# Nanobody variants against a Clostridioides difficile helicase domain

A helical tyrosine stood out at this site on the C-terminal helicase domain-containing protein of Clostridioides difficile, with framework and CDR3 residues of the starting nanobody (VHH) gathered around its ring. All structures and outcomes here were computed, and none was measured in an experiment.

Target sequence, possibly one domain of the protein: MNPNINHSYLLGEIRDKFTFLRKALAATNPKKAIVFVNNEKNIEVLVSKLNYHNYKAIGIFGNMEKEDRKNAINKFKLGKAKILITTDLSARGLDIVDVSHVFNLDFPKSKNEYLHRCGRTARGNRSGNTISIITKKELDIIKDLQKEFNIVITPKTLQNGELIDIIK

Starting nanobody: QWQLVESGGGLVQAGGSLRLSCTASGFTISKYLMGWYRQTAGNEREWVAFILSDGRTTYADSVKGRFTISRDNAKNTVYLQMNSLKPEDTAVYYCATHRPGSVNGLSWGQGTPVTVSS

Predicted complex (target, then binder):
Amino acid sequence: MNPNINHSYLLGEIRDKFTFLRKALAATNPKKAIVFVNNEKNIEVLVSKLNYHNYKAIGIFGNMEKEDRKNAINKFKLGKAKILITTDLSARGLDIVDVSHVFNLDFPKSKNEYLHRCGRTARGNRSGNTISIITKKELDIIKDLQKEFNIVITPKTLQNGELIDIIK
Amino acid sequence: QWQLVESGGGLVQAGGSLRLSCTASGFTISKYLMGWYRQTAGNEREWVAFILSDGRTTYADSVKGRFTISRDNAKNTVYLQMNSLKPEDTAVYYCATHRPGSVNGLSWGQGTPVTVSS
């Protein structure tokens, strides 16, 4: 695991995930971010809701019109879009690297997917951030990941527009 | 160039029904997310319902079971069937769409007012 990656999580309920994502994006103000979801069926709703709030988001999903897909990819590469929402499968077909932030809106289904998602940030000697939005069901998985990859995944909370460490 | 025109608003008694229509021009509605928002004076627009490009629908909790979004692709028109109307449903209703390759905000119609009397 690249040591220049900062790992953190936000604990909430499924119903809170969009609000936590929106607030985390506001708090971090990323230069470029990828938001991973496990099911592409939600991408249209997420992008539409984010852009209602003027977040300059684009989505990549399987039944997308070819021209819209090409335009979305170009806008993200050029920096006109700051946020890309996609799946692990759709991301593999994209030549997109060197984002400042990776968000796991849905926690990855496997430890290998977590590793592959993290590989989109912290290129070269730059630091990067991976932020996961989880429910209590993933707490044991977080413990297992920390042991297997010898990493710390820091619990954080949203307070006054900032991501703040939860200190024990 | 992308235009949305709502119609079908009006005055209705509580418990009644009303069907809103949104006719699109400049694009094919079946290829994009279409939806409805509503707004009361002095407040932000509140999301009501979406119909996705693949035809799936989703609703705000406040309208589930009472409102149904649908579309007629041949007429390039989206509908909102509103049943069991309550006074709190009183608002201006806006049709909206979003192009997933666009970083701009949503595209909106002019709105159609709905008043539900007690």
């Amino acid at each position: 695991m690249n040591p220049n990656i900062n790992h953190s999580y936000l604990l909430g309920e499924i119903r809170d995930k969009f609000t936590f994502l929106r607030k985390a994006l506001a708090a971090t103000n990323p230069k470029k971010a990828i938001v991973f979801v496990n099911n592409e069926k939600n991408i249209e709703v997420l992008v539409s809701k984010l852009n209602y709030h003027n977040y300059k988001a684009i989505g990549i999903f399987g039944n997308m019109e070819k021209e819209d897909r090409k335009n979305a990819i170009n806008k993200f590469k050029l920096g006109k879009a700051k946020i890309l929402i996609t799946t692990d499968l759709s991301a593999r077909g994209l030549d997109i690297v060197d984002v400042s932030h990776v968000f796991n809106l849905d926690f990855p289904k496997s430890k290998n997917e977590y590793l592959h998602r993290c590989g989109r940030t912290a290129r070269g000697n730059r630091s990067g951030n991976t932020i996961s939005i989880i429910t209590k069901k993933e707490l044991d998985i977080i413990k297992d990941l920390q042991k297997e990859f010898n990493i710390v995944i820091t619990p954080k909370t949203l307070q006054n527009g900032e991501l703040i460490d939860i200190i024990k | 160039q992308w235009q949305l025109v709502e119609s079908g608003g009006g005055l209705v008694q509580a418990g009644g029904s009303l069907r809103l229509s949104c006719t699109a021009s400049g694009f094919t509605i079946s290829k994009y997310l279409m939806g409805w928002y509503r707004q009361t004076a002095g407040n932000e627009r509140e999301w009501v319902a979406f119909i996705l490009s693949d035809g799936r629908t989703t609703y705000a909790d406040s309208v589930k079971g009472r409102f149904t979004i649908s579309r007629d692709n041949a007429k390039n028109t989206v509908y909102l069937q509103m049943n069991s109307l309550k006074p709190e449903d009183t608002a201006v209703y806006y049709c909206a769409t979003h192009r997933p390759g666009s970083v701009n905000g949503l595209s909106w119609g002019q709105g159609t007012p709905v008043t539900v009397s007690s």

Numbering runs sequentially along each chain and follows no antibody scheme. Every change was made in the nanobody, on the running best.

## 1. S53K and R56N

This CDR2 pair was predicted to be severely damaging. S53 had hydrogen-bonded to target E44 through both backbone and side chain, while R56 lay against target K41 and bonded to its backbone. The variant could not be placed reliably. Lysine may have been too long to replace a close-fitting hydroxyl despite its complementary charge, but the round did not separate the two changes.

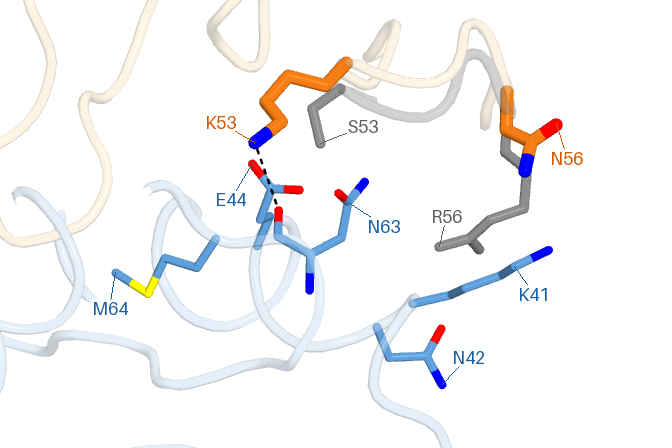
S53K and R56N near target K41, N42 and E44, with old side chains in gray, new ones in orange and target residues in blue. Each close-up shows one of several predicted models, with close polar atoms joined by dashes; some don't hold up in repeat predictions, and the text doesn't count them.

## 2. K31S and L33Y

With these CDR1 changes, the design was far inferior by the score. K31 had rested on target E65, and L33 on the helical patch of target E44, V45 and S48. No dependable pose emerged. A shortened reach at 31 or crowding by the ring at 33 could have been responsible.

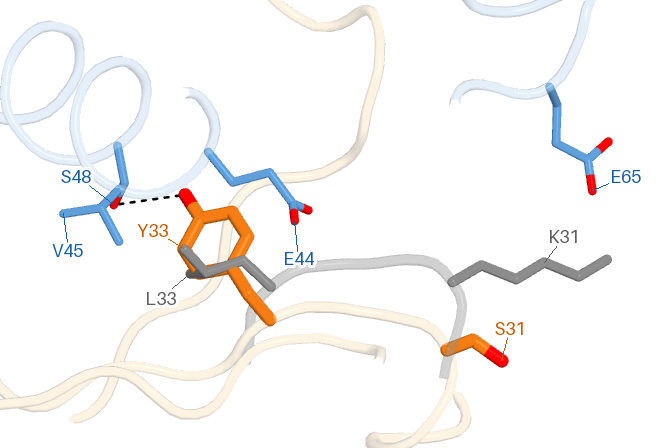
K31S and L33Y beside target E44, V45, S48 and E65.

## 3. P100A and V103P

The predicted effect of these CDR3 changes was positive, and both were carried forward. P100 had contacted target F61 and M64. Alanine kept F61 and added a backbone-to-backbone hydrogen bond with target G59. P103 retained valine's contacts with target K56 and A81 and also reached I58, K75 and K80, although binder G101 lost its backbone bond to target K75. The broader packing and new bond plausibly outweighed the losses, but neither change could be credited alone.

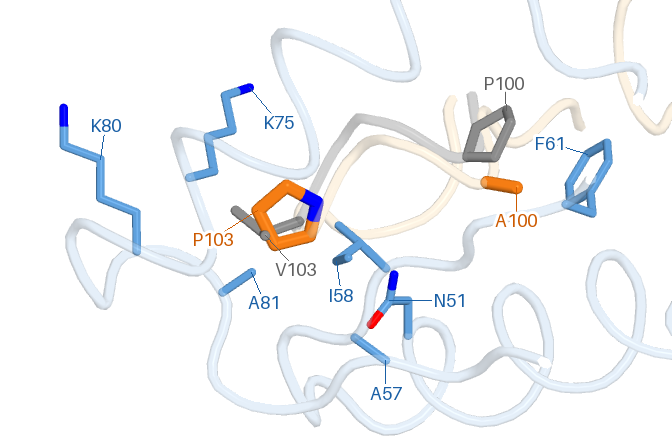
P100A and V103P among target I58, F61, K75, K80 and A81.

## 4. H98Y

H98Y in CDR3 was predicted to be strongly deleterious. Histidine had nestled against target V47, S48 and N51 and hydrogen-bonded to N51, whereas tyrosine yielded no trustworthy complex. Its longer side chain probably could not reproduce that combination of close fit and polar geometry.

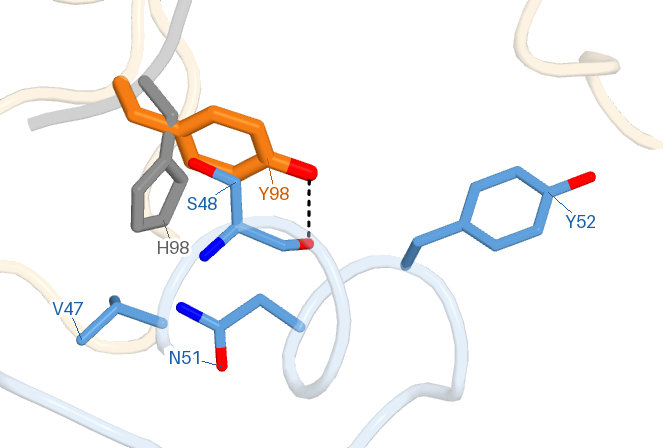
H98Y against target V47, S48, N51 and Y52.

## 5. F50P

Proline at this CDR2 position was inferior by the score. Phenylalanine had covered target V45 and K49, and proline reached only V45. Binder L33, Y37 and L52 also lost their respective contacts with target S48, Y52 and V45, while the nanobody's own E44 gained one with target Y52. Removing the aromatic ring seemed to loosen packing along the helix.

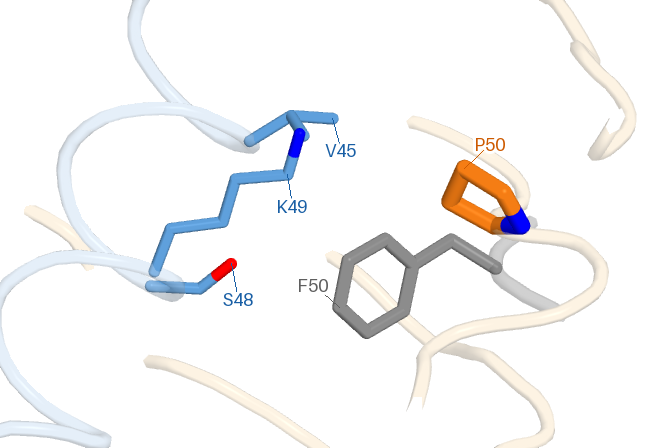
F50P facing target V45, S48 and K49.

## 6. R56H and P103M

Together, these changes were predicted to be neutral, and they were not kept. In CDR2, histidine gave up arginine's hold on target K41 and found no lasting partner. In CDR3, methionine touched target K56, K80 and A81 but not I58 or K75. Binder L52 gained contact with target E44, and binder F50 lost target K49. The contacts did not explain why these losses cost so little.

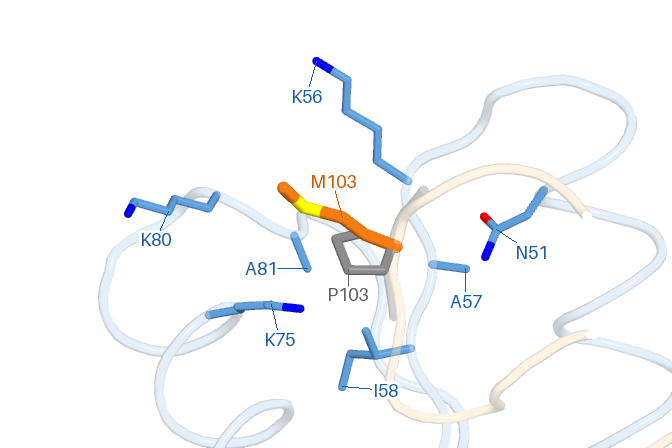
P103M among target K56, I58, K75, K80 and A81.

## 7. G105D

The predicted effect of G105D in CDR3 was sharply negative. Glycine had only grazed target N51, and aspartate made no persistent contact. Binder H98 lost its packing on target V47 and traded its hydrogen bond to target N51 for one to S48, while binder F50 lost target K49. A charged side chain here may have reshaped the loop and displaced H98.

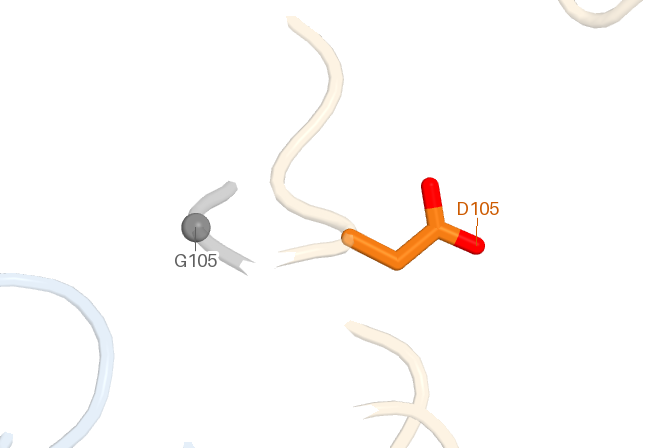
G105D, with the old binder laid onto the new pose and no target residue near enough to draw.

## 8. R56W and G101L

This variant, altered in CDR2 and CDR3, was far inferior by the score. R56 had engaged target K41, and G101 had lightly brushed target I58, G59, M64, D68 and A72. The new complex could not be modelled with confidence. Such close surroundings probably left no room for leucine, though tryptophan may also have contributed.

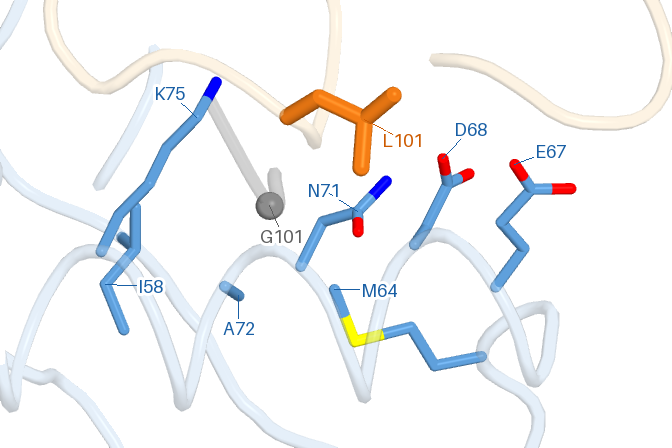
G101L laid onto the earlier design's pose, near target I58, M64, D68 and A72.

## 9. L52F

Enlarging L52 in CDR2 to phenylalanine was predicted to be highly damaging. Leucine had leaned on target V45, and the variant had no convincing pose. Both side chains are hydrophobic, so size or shape was the likelier problem.

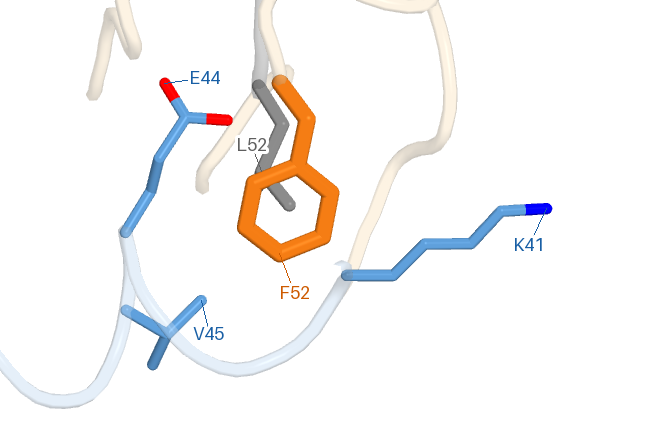
L52F next to target K41, E44 and V45.

## 10. S102G

S102G in CDR3 had a strongly negative predicted effect. Serine had hydrogen-bonded to target N51 through its backbone, and with glycine the nanobody's placement became uncertain. Glycine can make the same bond, so the cost may have come from excess flexibility, with two glycines now in a row.

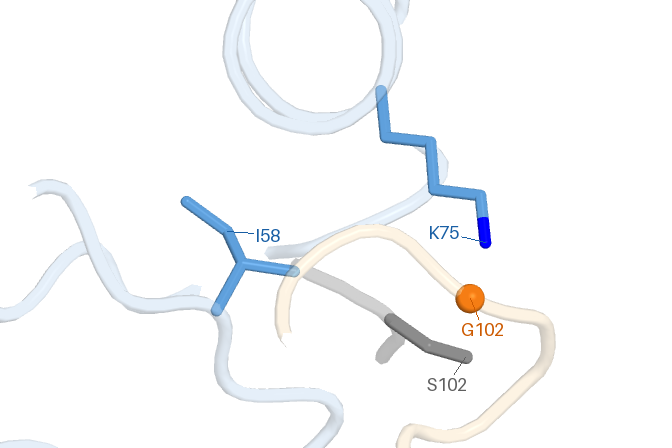
S102G near target I58 and K75.

## 11. L33H

By the score, L33H in CDR1 was greatly inferior. Leucine's packing on target E44, V45 and S48 gave way to an unresolved pose. A flat, polar ring probably suited this patch poorly compared with a branched aliphatic chain, which would also fit the tyrosine of round 2.

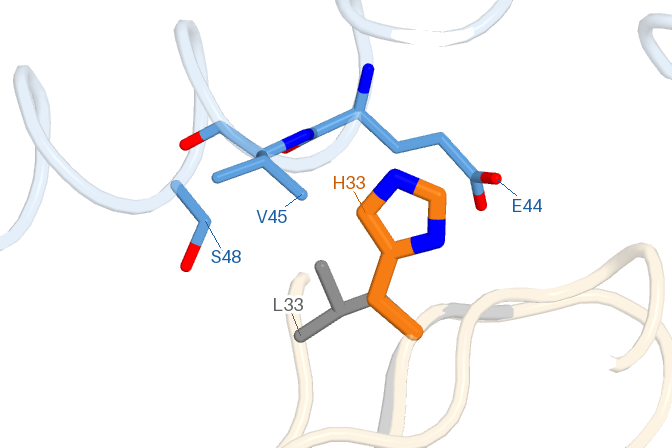
L33H laid onto the earlier design's pose, beside target E44, V45 and S48.

## 12. F50L and R56K

These two CDR2 changes were predicted to be very deleterious. L50 kept target V45 but no longer reached K49, and K56 still lay on target K41 without arginine's bond to its backbone. Binder L33 lost target V45, while binder L52 gained target E44. The resemblance to round 5 suggested that the missing ring mattered, although its share was not isolated.

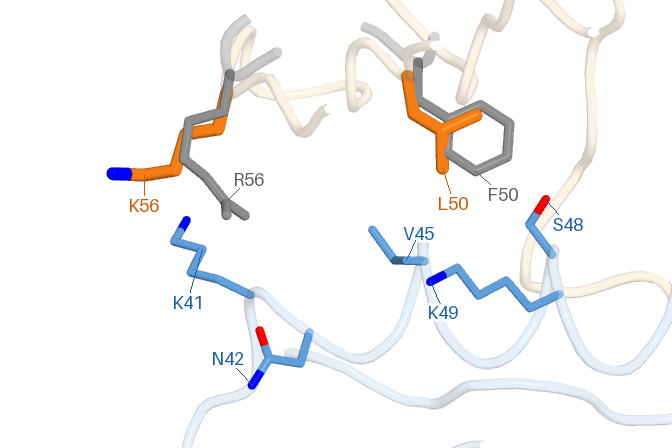
F50L and R56K along target K41, N42, V45, S48 and K49.

## 13. K31S

On its own, K31S in CDR1 was predicted to be tolerated, scoring about level with the running best, and it was not kept. Lysine's packing and salt bridge with target E65 became a serine hydrogen bond to the same residue, apparently an adequate substitute. This pointed to L33Y as the likelier cause in round 2.

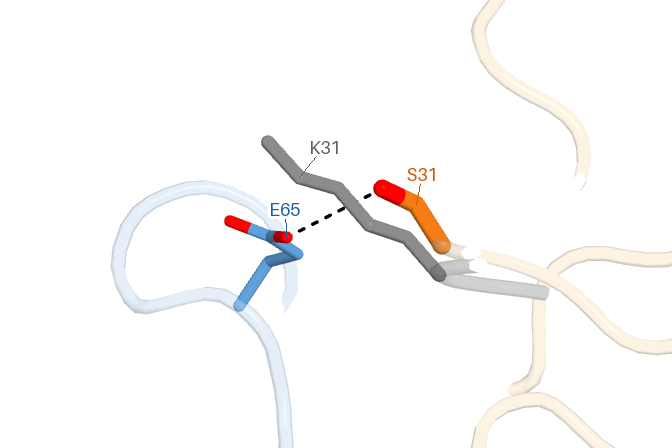
K31S opposite target E65.

## 14. R99N

R99N in CDR3 was superior by the score and joined the running best. A salt bridge with target D68 became a hydrogen bond, and neighbouring binder A100 gained packing on target E44 and V47. The shorter side chain may have let the loop settle closer while still giving the carboxylate a partner.

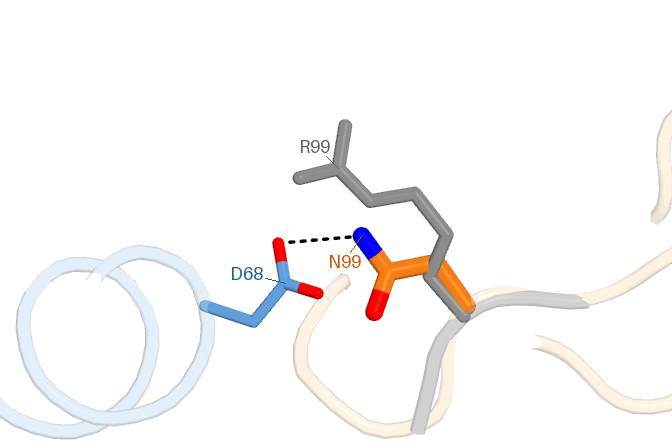
R99N opposite target D68.

## 15. S102Y

Tyrosine at CDR3 position 102 was predicted to be advantageous and was carried forward. Serine's backbone bond to target N51 was replaced by packing on target N71. Binder G101 gained backbone hydrogen bonds to target N71 and A72, and framework W47 met target K49. Binder Y32, A100 and P103 lost packing on target D68, E44 and K80, respectively. The ring plausibly steadied the loop against the helix, where glycine may have loosened it.

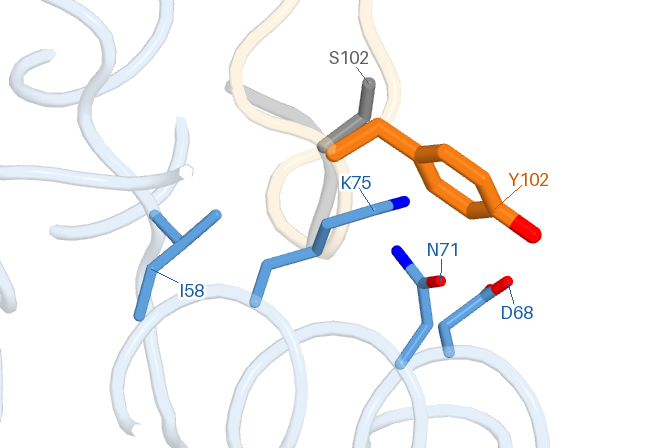
S102Y among target I58, D68, N71 and K75.

## 16. A100P

Returning proline to CDR3 position 100 was predicted to be neutral, so alanine stayed. Proline kept the backbone bond with target G59 and the contact with F61, and exchanged target V47 for M64. Binder Y32 regained packing on target D68, while binder L33, W47 and H98 lost it on target S48, K49 and N51, respectively. The tie hinted that V103P had mattered more in round 3, though the loop had since changed.

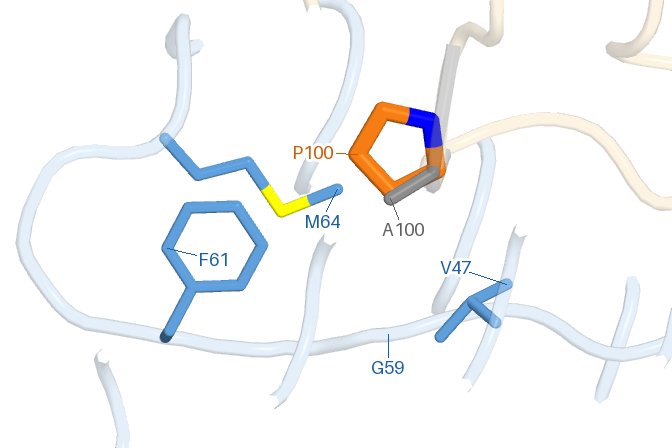
A100P beside target V47, G59, F61 and M64.

## The best design and what the target wants

The design from round 15 was the best overall and far superior to the start by the score. It carried R99N, P100A, S102Y and V103P, all in CDR3, and its interface was predicted with confidence.

Final nanobody: QWQLVESGGGLVQAGGSLRLSCTASGFTISKYLMGWYRQTAGNEREWVAFILSDGRTTYADSVKGRFTISRDNAKNTVYLQMNSLKPEDTAVYYCATHNAGYPNGLSWGQGTPVTVSS

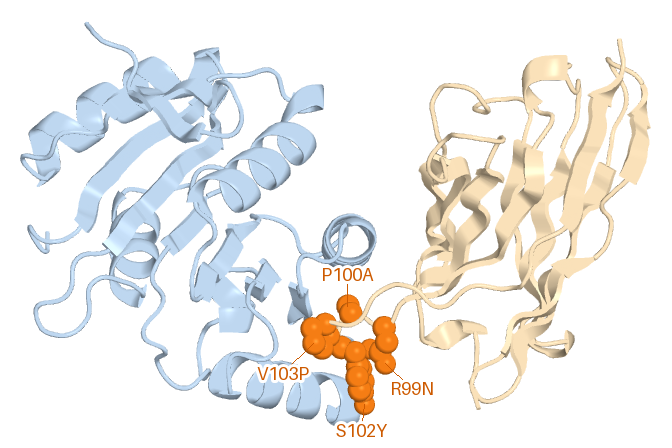
The whole final complex, with the target in pale blue, the nanobody in pale orange and the side chains that differ from the start as orange spheres.

Along the target helix bearing E44 to Y52, the predictions favored closely matched shapes: leucines at binder 33 and 52 on target V45, phenylalanine at 50 spanning target V45 and K49, and histidine at 98 bonding to target N51. Serine at 53 probably suited target E44. Binder Y37, R45, L106 and W108 surrounded target Y52 but were never varied.

In the rest of CDR3, they favored asparagine at 99 for target D68, alanine or proline at 100 over target F61, tyrosine at 102 against target N71, and a nonpolar residue such as proline at 103 near target K56 and A81. Charge pairing appeared dispensable at 31 and 99, where neutral hydrogen-bonding side chains did as well or better.

The predictions disfavored aromatic rings at binder 33 and 52, a larger ring at 98, loss of the aromatic ring at 50 and glycine at 102. They also favored keeping glycine at 105, and probably at 101, where light contact with the target did not mean room for a side chain.